Editing a minibinder against a bacterial mRNA interferase

The target is a bacterial mRNA interferase.

Target sequence: MHIKRGHLYIVDFNPRVRTKPGKLRPALVVQSNLVNEAGYPSTIVIPTTSKLIDDPGILRYRLPKGTGALDCDSDLLLGQLIAVANESFSKELGALPESAIEEIERRIKTILSL

Starting binder sequence: MSERERRFRASLARLAERARERGPPAVRTGNAPQQRALEAVLLADDVPKATDARFDRMMDAMEELLE

Predicted starting complex, target first:
């Protein structure tokens, strides 16, 4: 599986939690494709949640159902960049629209510069 | 491919090899400069168009991690 920036994947966020199976959630790859192509063993992603809130603020970006093949409305948790092992990726869902990627990248640059 | 991108890719290949051998670098939350340096490398989106200062910081960050 080629891991690509701007695409959603199903990722196991708790692969080593002994008491329960991992939590499989869609996540957006934001790691550089130069890094991905170099064979780096982990990938930086932004997780999603289907537990939506009424006042999302700047740290959540809404992805409607069908975006990137999502099966339900979700929020990207922009304040929670997580490095996951490449072994935790199981399925590619799809690309986000370019307009969404541009806005997400703009927000990430703002959040990290703060 | 530009010379800047060639240098970045060469250093990145070494960093990826090290990470495959030893695991990715651990960046502690209490050391924000090291975390930012690693993030700058791993999230780089357009190396040929980076400012000289940004490019130099990315190259320095990789060299430090390879030490």
């Amino acid at each position: 599986m080629h891991i690509k920036r701007g695409h959603l994947y199903i990722v196991d966020f708790n692969p080593r939690v002994r008491t329960k199976p991992g939590k499989l959630r869609p996540a957006l790859v934001v790691q550089s494709n130069l890094v991905n192509e170099a064979g780096y063993p982990s990938t930086i992603v932004i997780p999603t949640t289907s537990k939506l809130i009424d006042d999302p603020g700047i740290l959540r970006y809404r992805l409607p159902k069908g975006t990137g093949a999502l099966d339900c409305d979700s929020d990207l948790l922009l304040g929670q960049l997580i490095a996951v092992a490449n072994e935790s990726f199981s399925k590619e869902l799809g690309a986000l629209p370019e307009s969404a990627i541009e806005e997400i990248e703009r927000r990430i640059k703002t959040i990290l510069s703060l | 491919m530009s010379e800047r991108e060639r240098r970045f890719r060469a250093s990145l290949a070494r960093l990826a090899e090290r990470a495959r051998e030893r695991g990715p670098p651990a960046v502690r939350t209490g050391n924000a400069p090291q975390q930012r340096a690693l993030e700058a490398v791993l999230l780089a989106d357009d190396v040929p168009k980076a400012t000289d200062a940004r490019f130099d910081r990315m190259m320095d960050a990789m060299e430090e991690l390879l030490e």

All structures and binding outcomes described here are computed predictions, not laboratory measurements.

1. The first design puts valine in place of Ala44, in the loop after the binder's second helix. It is predicted to bind worse than the starting binder, which remains the incumbent, the best design so far and the basis for the next. Alanine and valine both form a backbone hydrogen bond with the target's Ser32, and the added methyl groups find no new partner. The contacts do not explain the decline.

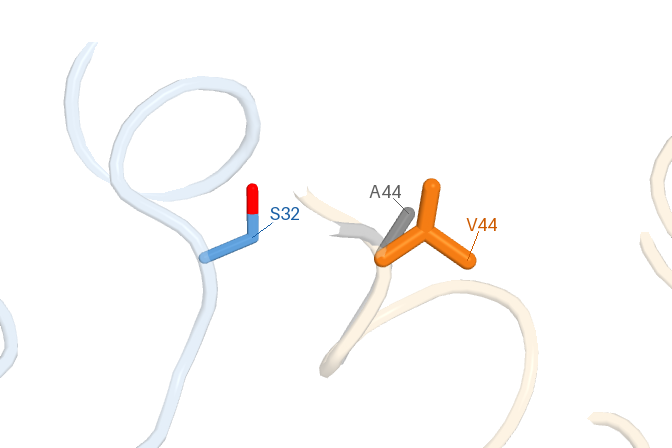
Valine in place of binder Ala44 near target Ser32, with the old side chain in gray, the new one in orange and target residues in blue. These views use one predicted model apiece and draw its polar contacts as dashes; only those that persist from model to model count as bonds in the text.

2. With phenylalanine in place of Leu42, in the binder's second helix, computed binding goes down sharply, and the edit is dropped. Leucine nestles against the target's Val35, Tyr40 and Ile44 while its backbone hydrogen-bonds to that of Ser32. The variant cannot be placed reliably on the target. A broad, rigid ring probably fits this hydrophobic site poorly and may disturb the backbone pairing.

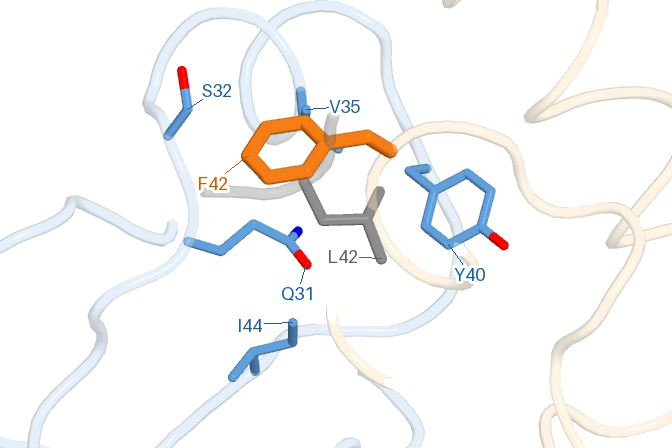
Phenylalanine in place of binder Leu42, with target Gln31, Ser32, Val35, Tyr40 and Ile44.

3. Glutamate in place of Phe8, in the binder's first helix, gives a design predicted to bind far worse than the incumbent. The phenyl ring rests on the target's Leu34, whereas the glutamate design has no well-defined bound position. The likely cost is twofold: a nonpolar contact disappears, and a charge that prefers water arrives beside a leucine. Phe8 stays.

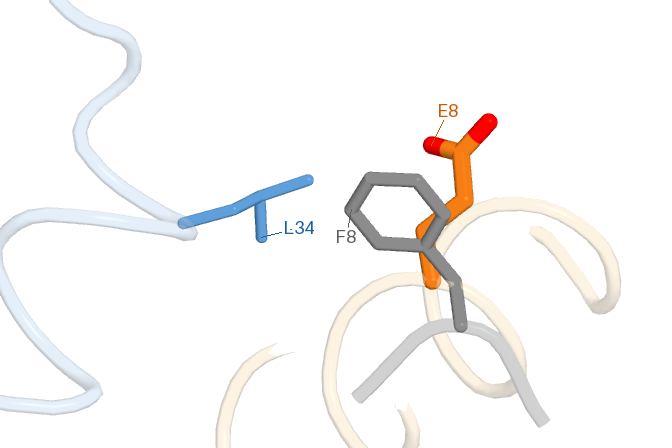
Glutamate in place of binder Phe8, with target Leu34.

4. Phenylalanine in place of Leu43, at the end of the binder's second helix, brings a large fall in computed binding and is discarded. Leu43 lies against the target's Val30 and Ile44, and its backbone accepts a hydrogen bond from the target's Arg5. No dependable complex emerges for the variant. Since both side chains are hydrophobic, size or shape is the more plausible difficulty.

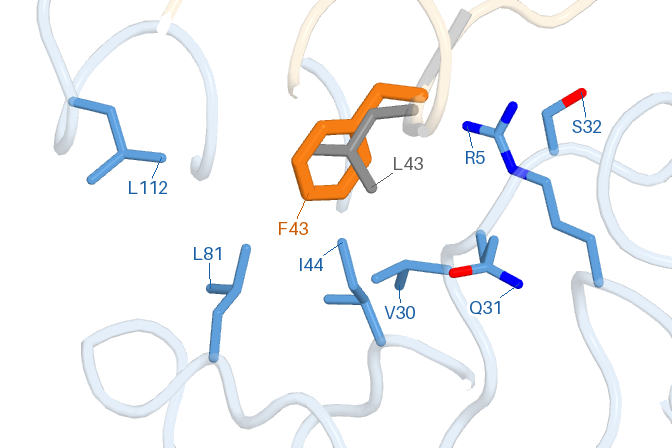
Phenylalanine in place of binder Leu43, with target Arg5, Val30, Gln31, Ser32, Ile44, Leu81 and Leu112.

5. The next design has glutamine in place of Arg20, in the binder's first helix. Computed binding is essentially level, so the incumbent stands. Arginine hydrogen-bonds to the backbone of the target's Ala38 and Gly39 and leans on Pro41. Glutamine gives up the Ala38 bond but keeps the rest, and elsewhere the binder's Arg9 comes against the target's Leu34. The positive charge appears dispensable when a flexible hydrogen-bond donor still reaches Gly39.

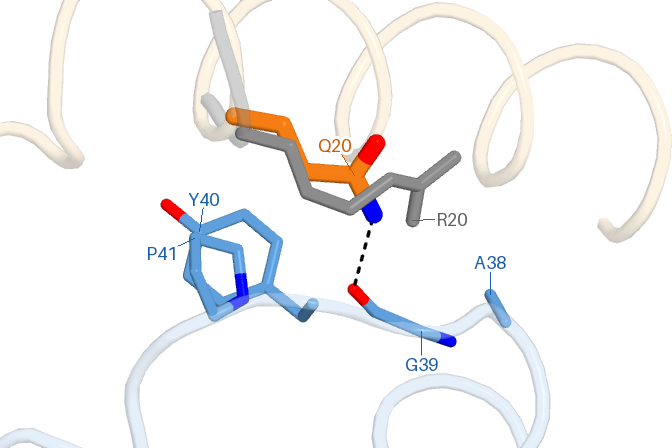
Glutamine in place of binder Arg20, with target Ala38, Gly39, Tyr40 and Pro41.

6. A design with arginine in place of Ala19, also in the binder's first helix, is predicted to bind much worse and is set aside. Alanine's methyl group sits against the target's Tyr40 and Pro41. With arginine, the arrangement of the two proteins becomes uncertain. The helix presumably approaches too closely here to leave room for a long side chain.

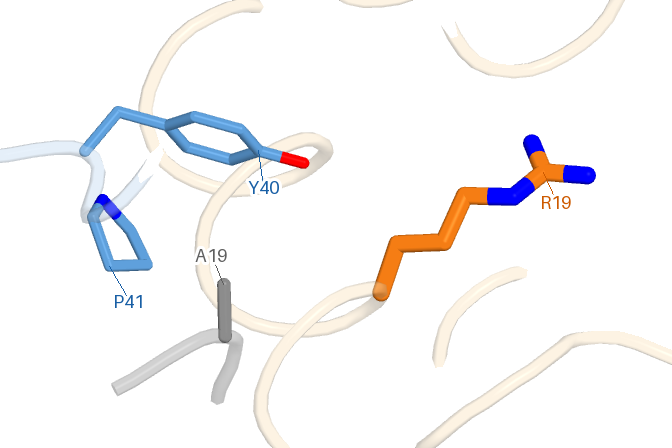
Arginine in place of binder Ala19, laid onto the earlier design's pose, with target Tyr40 and Pro41.

7. Two edits come together: methionine in place of Ala16, in the binder's first helix, and proline in place of loop residue Ala44. Computed binding goes down steeply, and neither is kept. Ala16 touches the target's Ala38 and Tyr40, and Ala44 makes the backbone bond to the target's Ser32; the variant yields no trustworthy complex. Methionine could crowd the helix contact, while proline restricts the backbone and lacks an amide hydrogen. The effects cannot be separated.

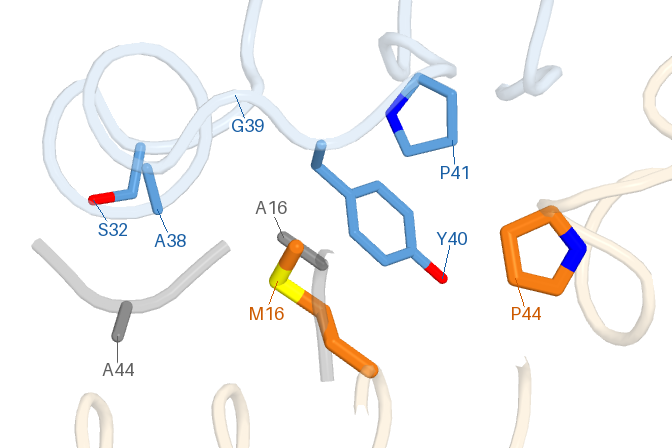
Methionine and proline in place of binder Ala16 and Ala44, with target Ser32, Ala38, Gly39, Tyr40 and Pro41.

8. With tryptophan in place of Arg20, the binder is predicted to bind far worse, and arginine is retained. Its hydrogen bonds to the target's Ala38 and Gly39 and its contact with Pro41 have no clear counterpart, because the variant's placement is unresolved. Glutamine is tolerated here, so lost charge is an unlikely cause. More probably, the bulky indole cannot reach the target's backbone as a slender polar side chain does.

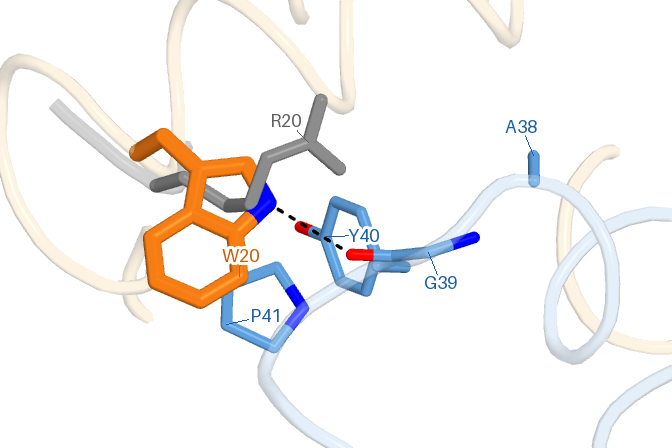
Tryptophan in place of binder Arg20, with target Ala38, Gly39, Tyr40 and Pro41.

9. Isoleucine in place of Leu42 lowers computed binding greatly, leaving the incumbent unchanged. Leucine's fit against the target's Val35, Tyr40 and Ile44 gives way to a complex too uncertain to interpret. Isoleucine has the same atoms but branches nearer the backbone, which changes its reach and suits a helix less well. Together with the phenylalanine result, this suggests that the site selects for leucine's particular shape.

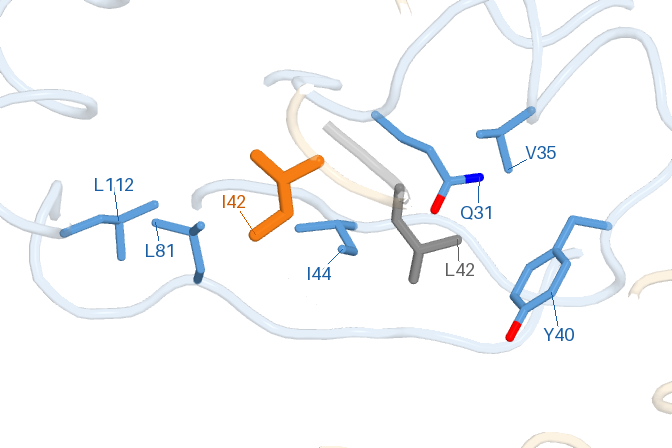
Isoleucine in place of binder Leu42, laid onto the earlier design's pose, with target Gln31, Val35, Tyr40, Ile44, Leu81 and Leu112.

10. A design with leucine in place of Glu39, in the binder's second helix, is predicted to bind far better and becomes the incumbent. Glutamate only grazes the target's Leu112, whereas leucine settles against it. The binder's Arg9 also gains contact with the target's Leu34, although that happens in design 5 without benefit. The improvement more likely comes from exchanging a charged group for a nonpolar one beside a hydrophobic part of the target.

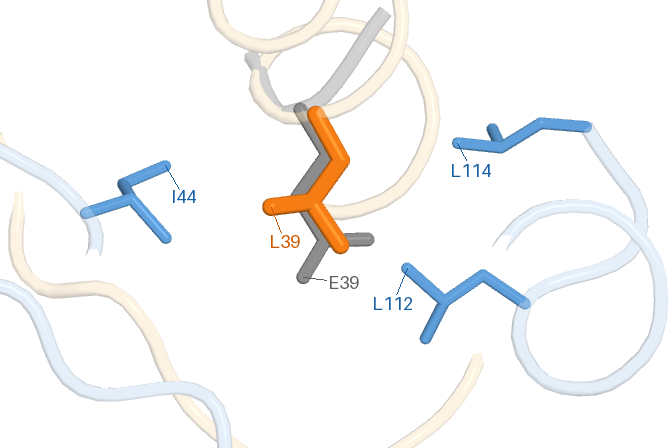
Leucine in place of binder Glu39, with target Ile44, Leu112 and Leu114.

11. Aspartate in place of Leu12 and glutamine in place of Leu15, both in the binder's first helix, send computed binding far below the incumbent's. Both are discarded. Leu12 covers the target's Leu34 and Val35, and Leu15 meets its Tyr40. The variant finds no convincing position on the target. Making this helix face polar probably removes much of its hydrophobic contact, though neither edit can be blamed individually.

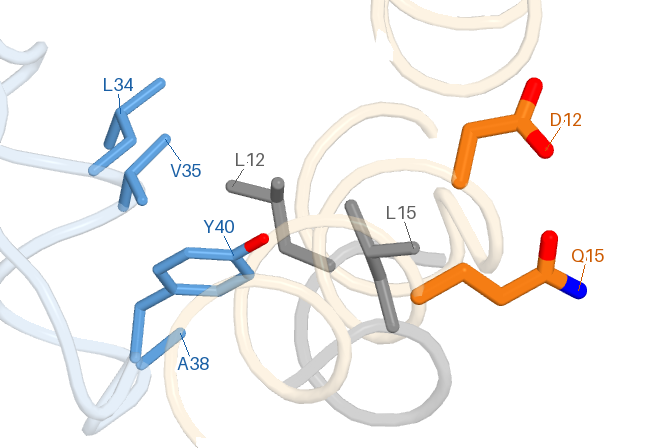
Aspartate and glutamine in place of binder Leu12 and Leu15, laid onto the earlier design's pose, with target Leu34, Val35, Ala38 and Tyr40.

12. Valine in place of Ala44 is tried again, now in a binder carrying Leu39. Computed binding goes up, and this design takes over as incumbent. The backbone bond to the target's Ser32 persists. Elsewhere, the binder's Leu12 gains contact with the target's Ala38, its Arg9 loses both the Leu34 contact and a salt bridge to the target's Glu37, and its Pro24 leaves the target's Ser42. These shifts hint at a small repositioning but do not clearly explain the gain. Comparison with design 1 shows that an edit's predicted effect can depend on the rest of the binder.

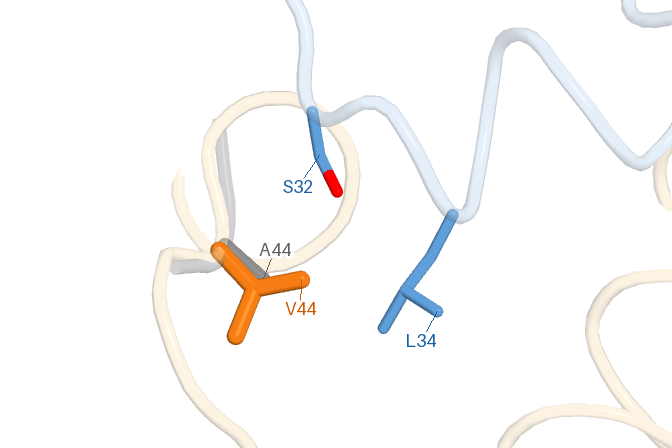
Valine in place of binder Ala44, with target Ser32 and Leu34.

13. With lysine in place of Arg36, in the binder's second helix, the design is predicted to bind worse, so arginine stays. In the incumbent it lies along the target's last residues, Ser113 and Leu114. Lysine keeps the Ser113 contact and adds a hydrogen bond to that residue's backbone, but loses Leu114. The binder's Asp45 also comes against the target's Arg5. As the charge is unchanged, arginine's broader coverage may be worth more than the new hydrogen bond.

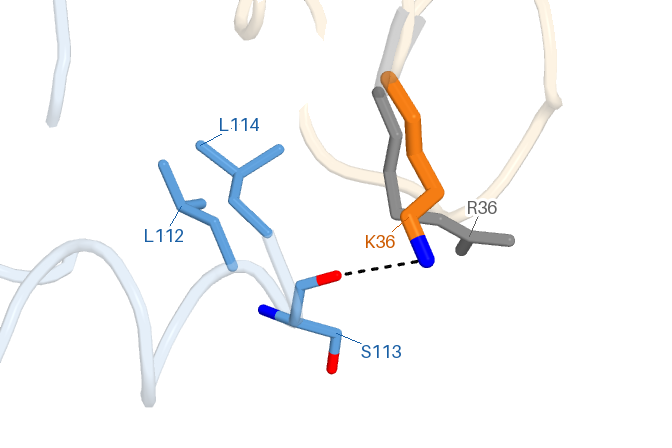
Lysine in place of binder Arg36, with target Leu112, Ser113 and Leu114.

14. This design combines lysine in place of Asp45 with valine in place of Ala50, both loop positions in the binder. It is predicted to bind better and is the new incumbent. Aspartate holds a negative charge near the target's Glu105, whereas lysine forms a salt bridge with it. Position 50 has no lasting contact with the target as either residue. Turning repulsion into attraction is the natural explanation, but neither edit is tested alone, and valine might act through the binder's own structure.

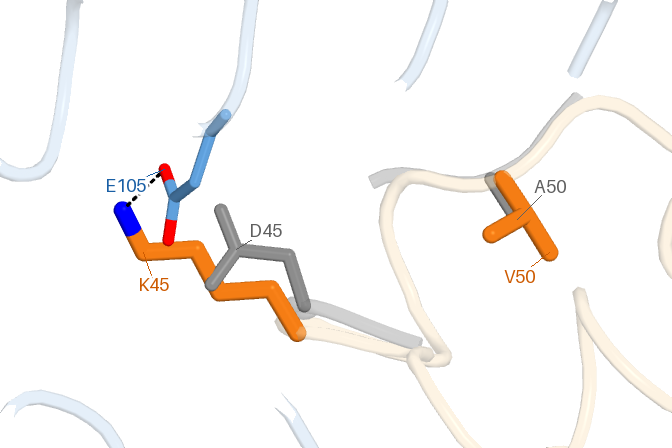
Lysine and valine in place of binder Asp45 and Ala50, with target Glu105.

15. Phenylalanine in place of the binder's Val44 drives computed binding down heavily and is not carried forward. The backbone bond to the target's Ser32 survives, and the ring adds contact with the target's Lys109. The binder's Arg36 gains a hydrogen bond to the Ser113 backbone, and its Leu43 reaches the target's Leu81. However, the salt bridge between binder Lys45 and target Glu105 is lost. Accommodating the ring may shift the loop at a cost that the added contacts do not repay.

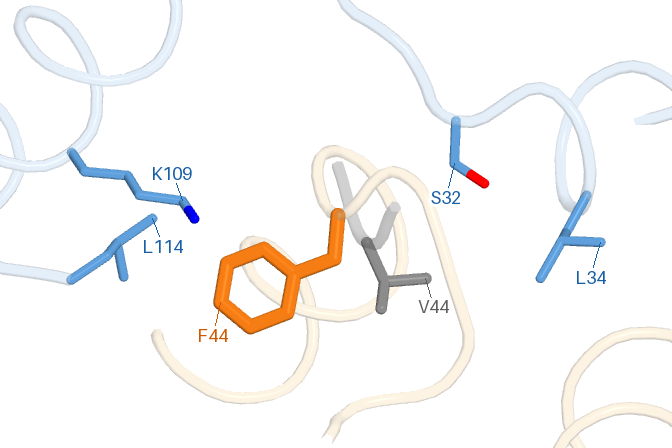
Phenylalanine in place of binder Val44, with target Ser32, Leu34, Lys109 and Leu114.

16. Tryptophan in place of Ala19 gives a design predicted to bind much worse, and the incumbent holds. Like alanine, tryptophan touches the target's Tyr40 and Pro41, but the binder's neighboring Arg20 loses its contact with Pro41. Arginine also fares badly at position 19, so bulk is the likely shared problem: a large side chain may prop the helix away from the target.

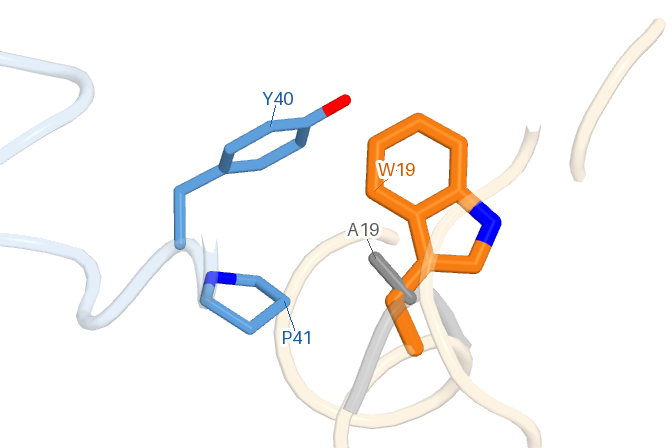
Tryptophan in place of binder Ala19, with target Tyr40 and Pro41.

The best design overall is design 14, which carries Leu39, Val44, Lys45 and Val50. It is predicted to bind far better than the starting binder, and its interface is modelled with confidence.

Final binder sequence: MSERERRFRASLARLAERARERGPPAVRTGNAPQQRALLAVLLVKDVPKVTDARFDRMMDAMEELLE

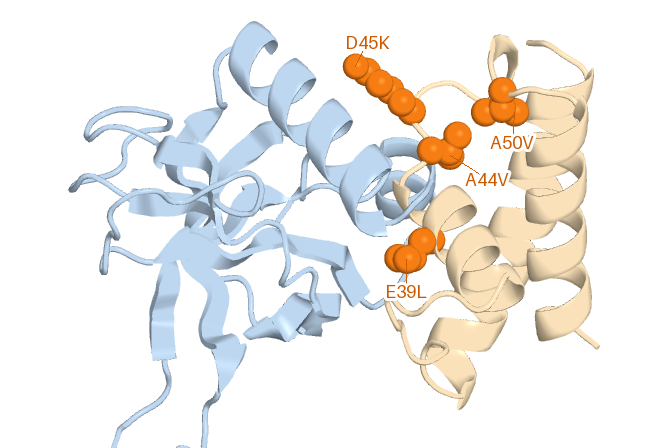
The whole final complex, with the target in pale blue, the binder in pale orange and the side chains that differ from the start as orange spheres.

Against this target, the predictions favor a closely fitting hydrophobic face on the binder's first helix. Phe8, Leu12 and Leu15 cover the target's Leu34, Val35, Ala38 and Tyr40, and the polar replacements tried there lower computed binding. Position 19 is best kept small beside the target's Tyr40 and Pro41. The same may hold for position 16, although it is never edited alone. Position 20 suits a flexible hydrogen-bond donor, arginine or glutamine, directed at the target's backbone at Gly39.

In the binder's second helix, the predictions favor leucine at 42 and 43, where the side chains meet the target's Val30, Val35, Tyr40 and Ile44 and the backbone bonds to its Ser32 and Arg5. Arginine is preferred to lysine at 36. Leucine is strongly preferred to glutamate at 39, although its contact with the target's Leu112 is not evident in the final model, where the binder's Thr29 touches that residue. In the following loop, valine is favored at 44 once Leu39 is present, as is lysine at 45 facing the target's Glu105, at least alongside Val50. The changes to avoid are polar groups on the hydrophobic face, isoleucine at 42, long side chains at 19, and aromatic rings at 19, 20, 42, 43 or 44.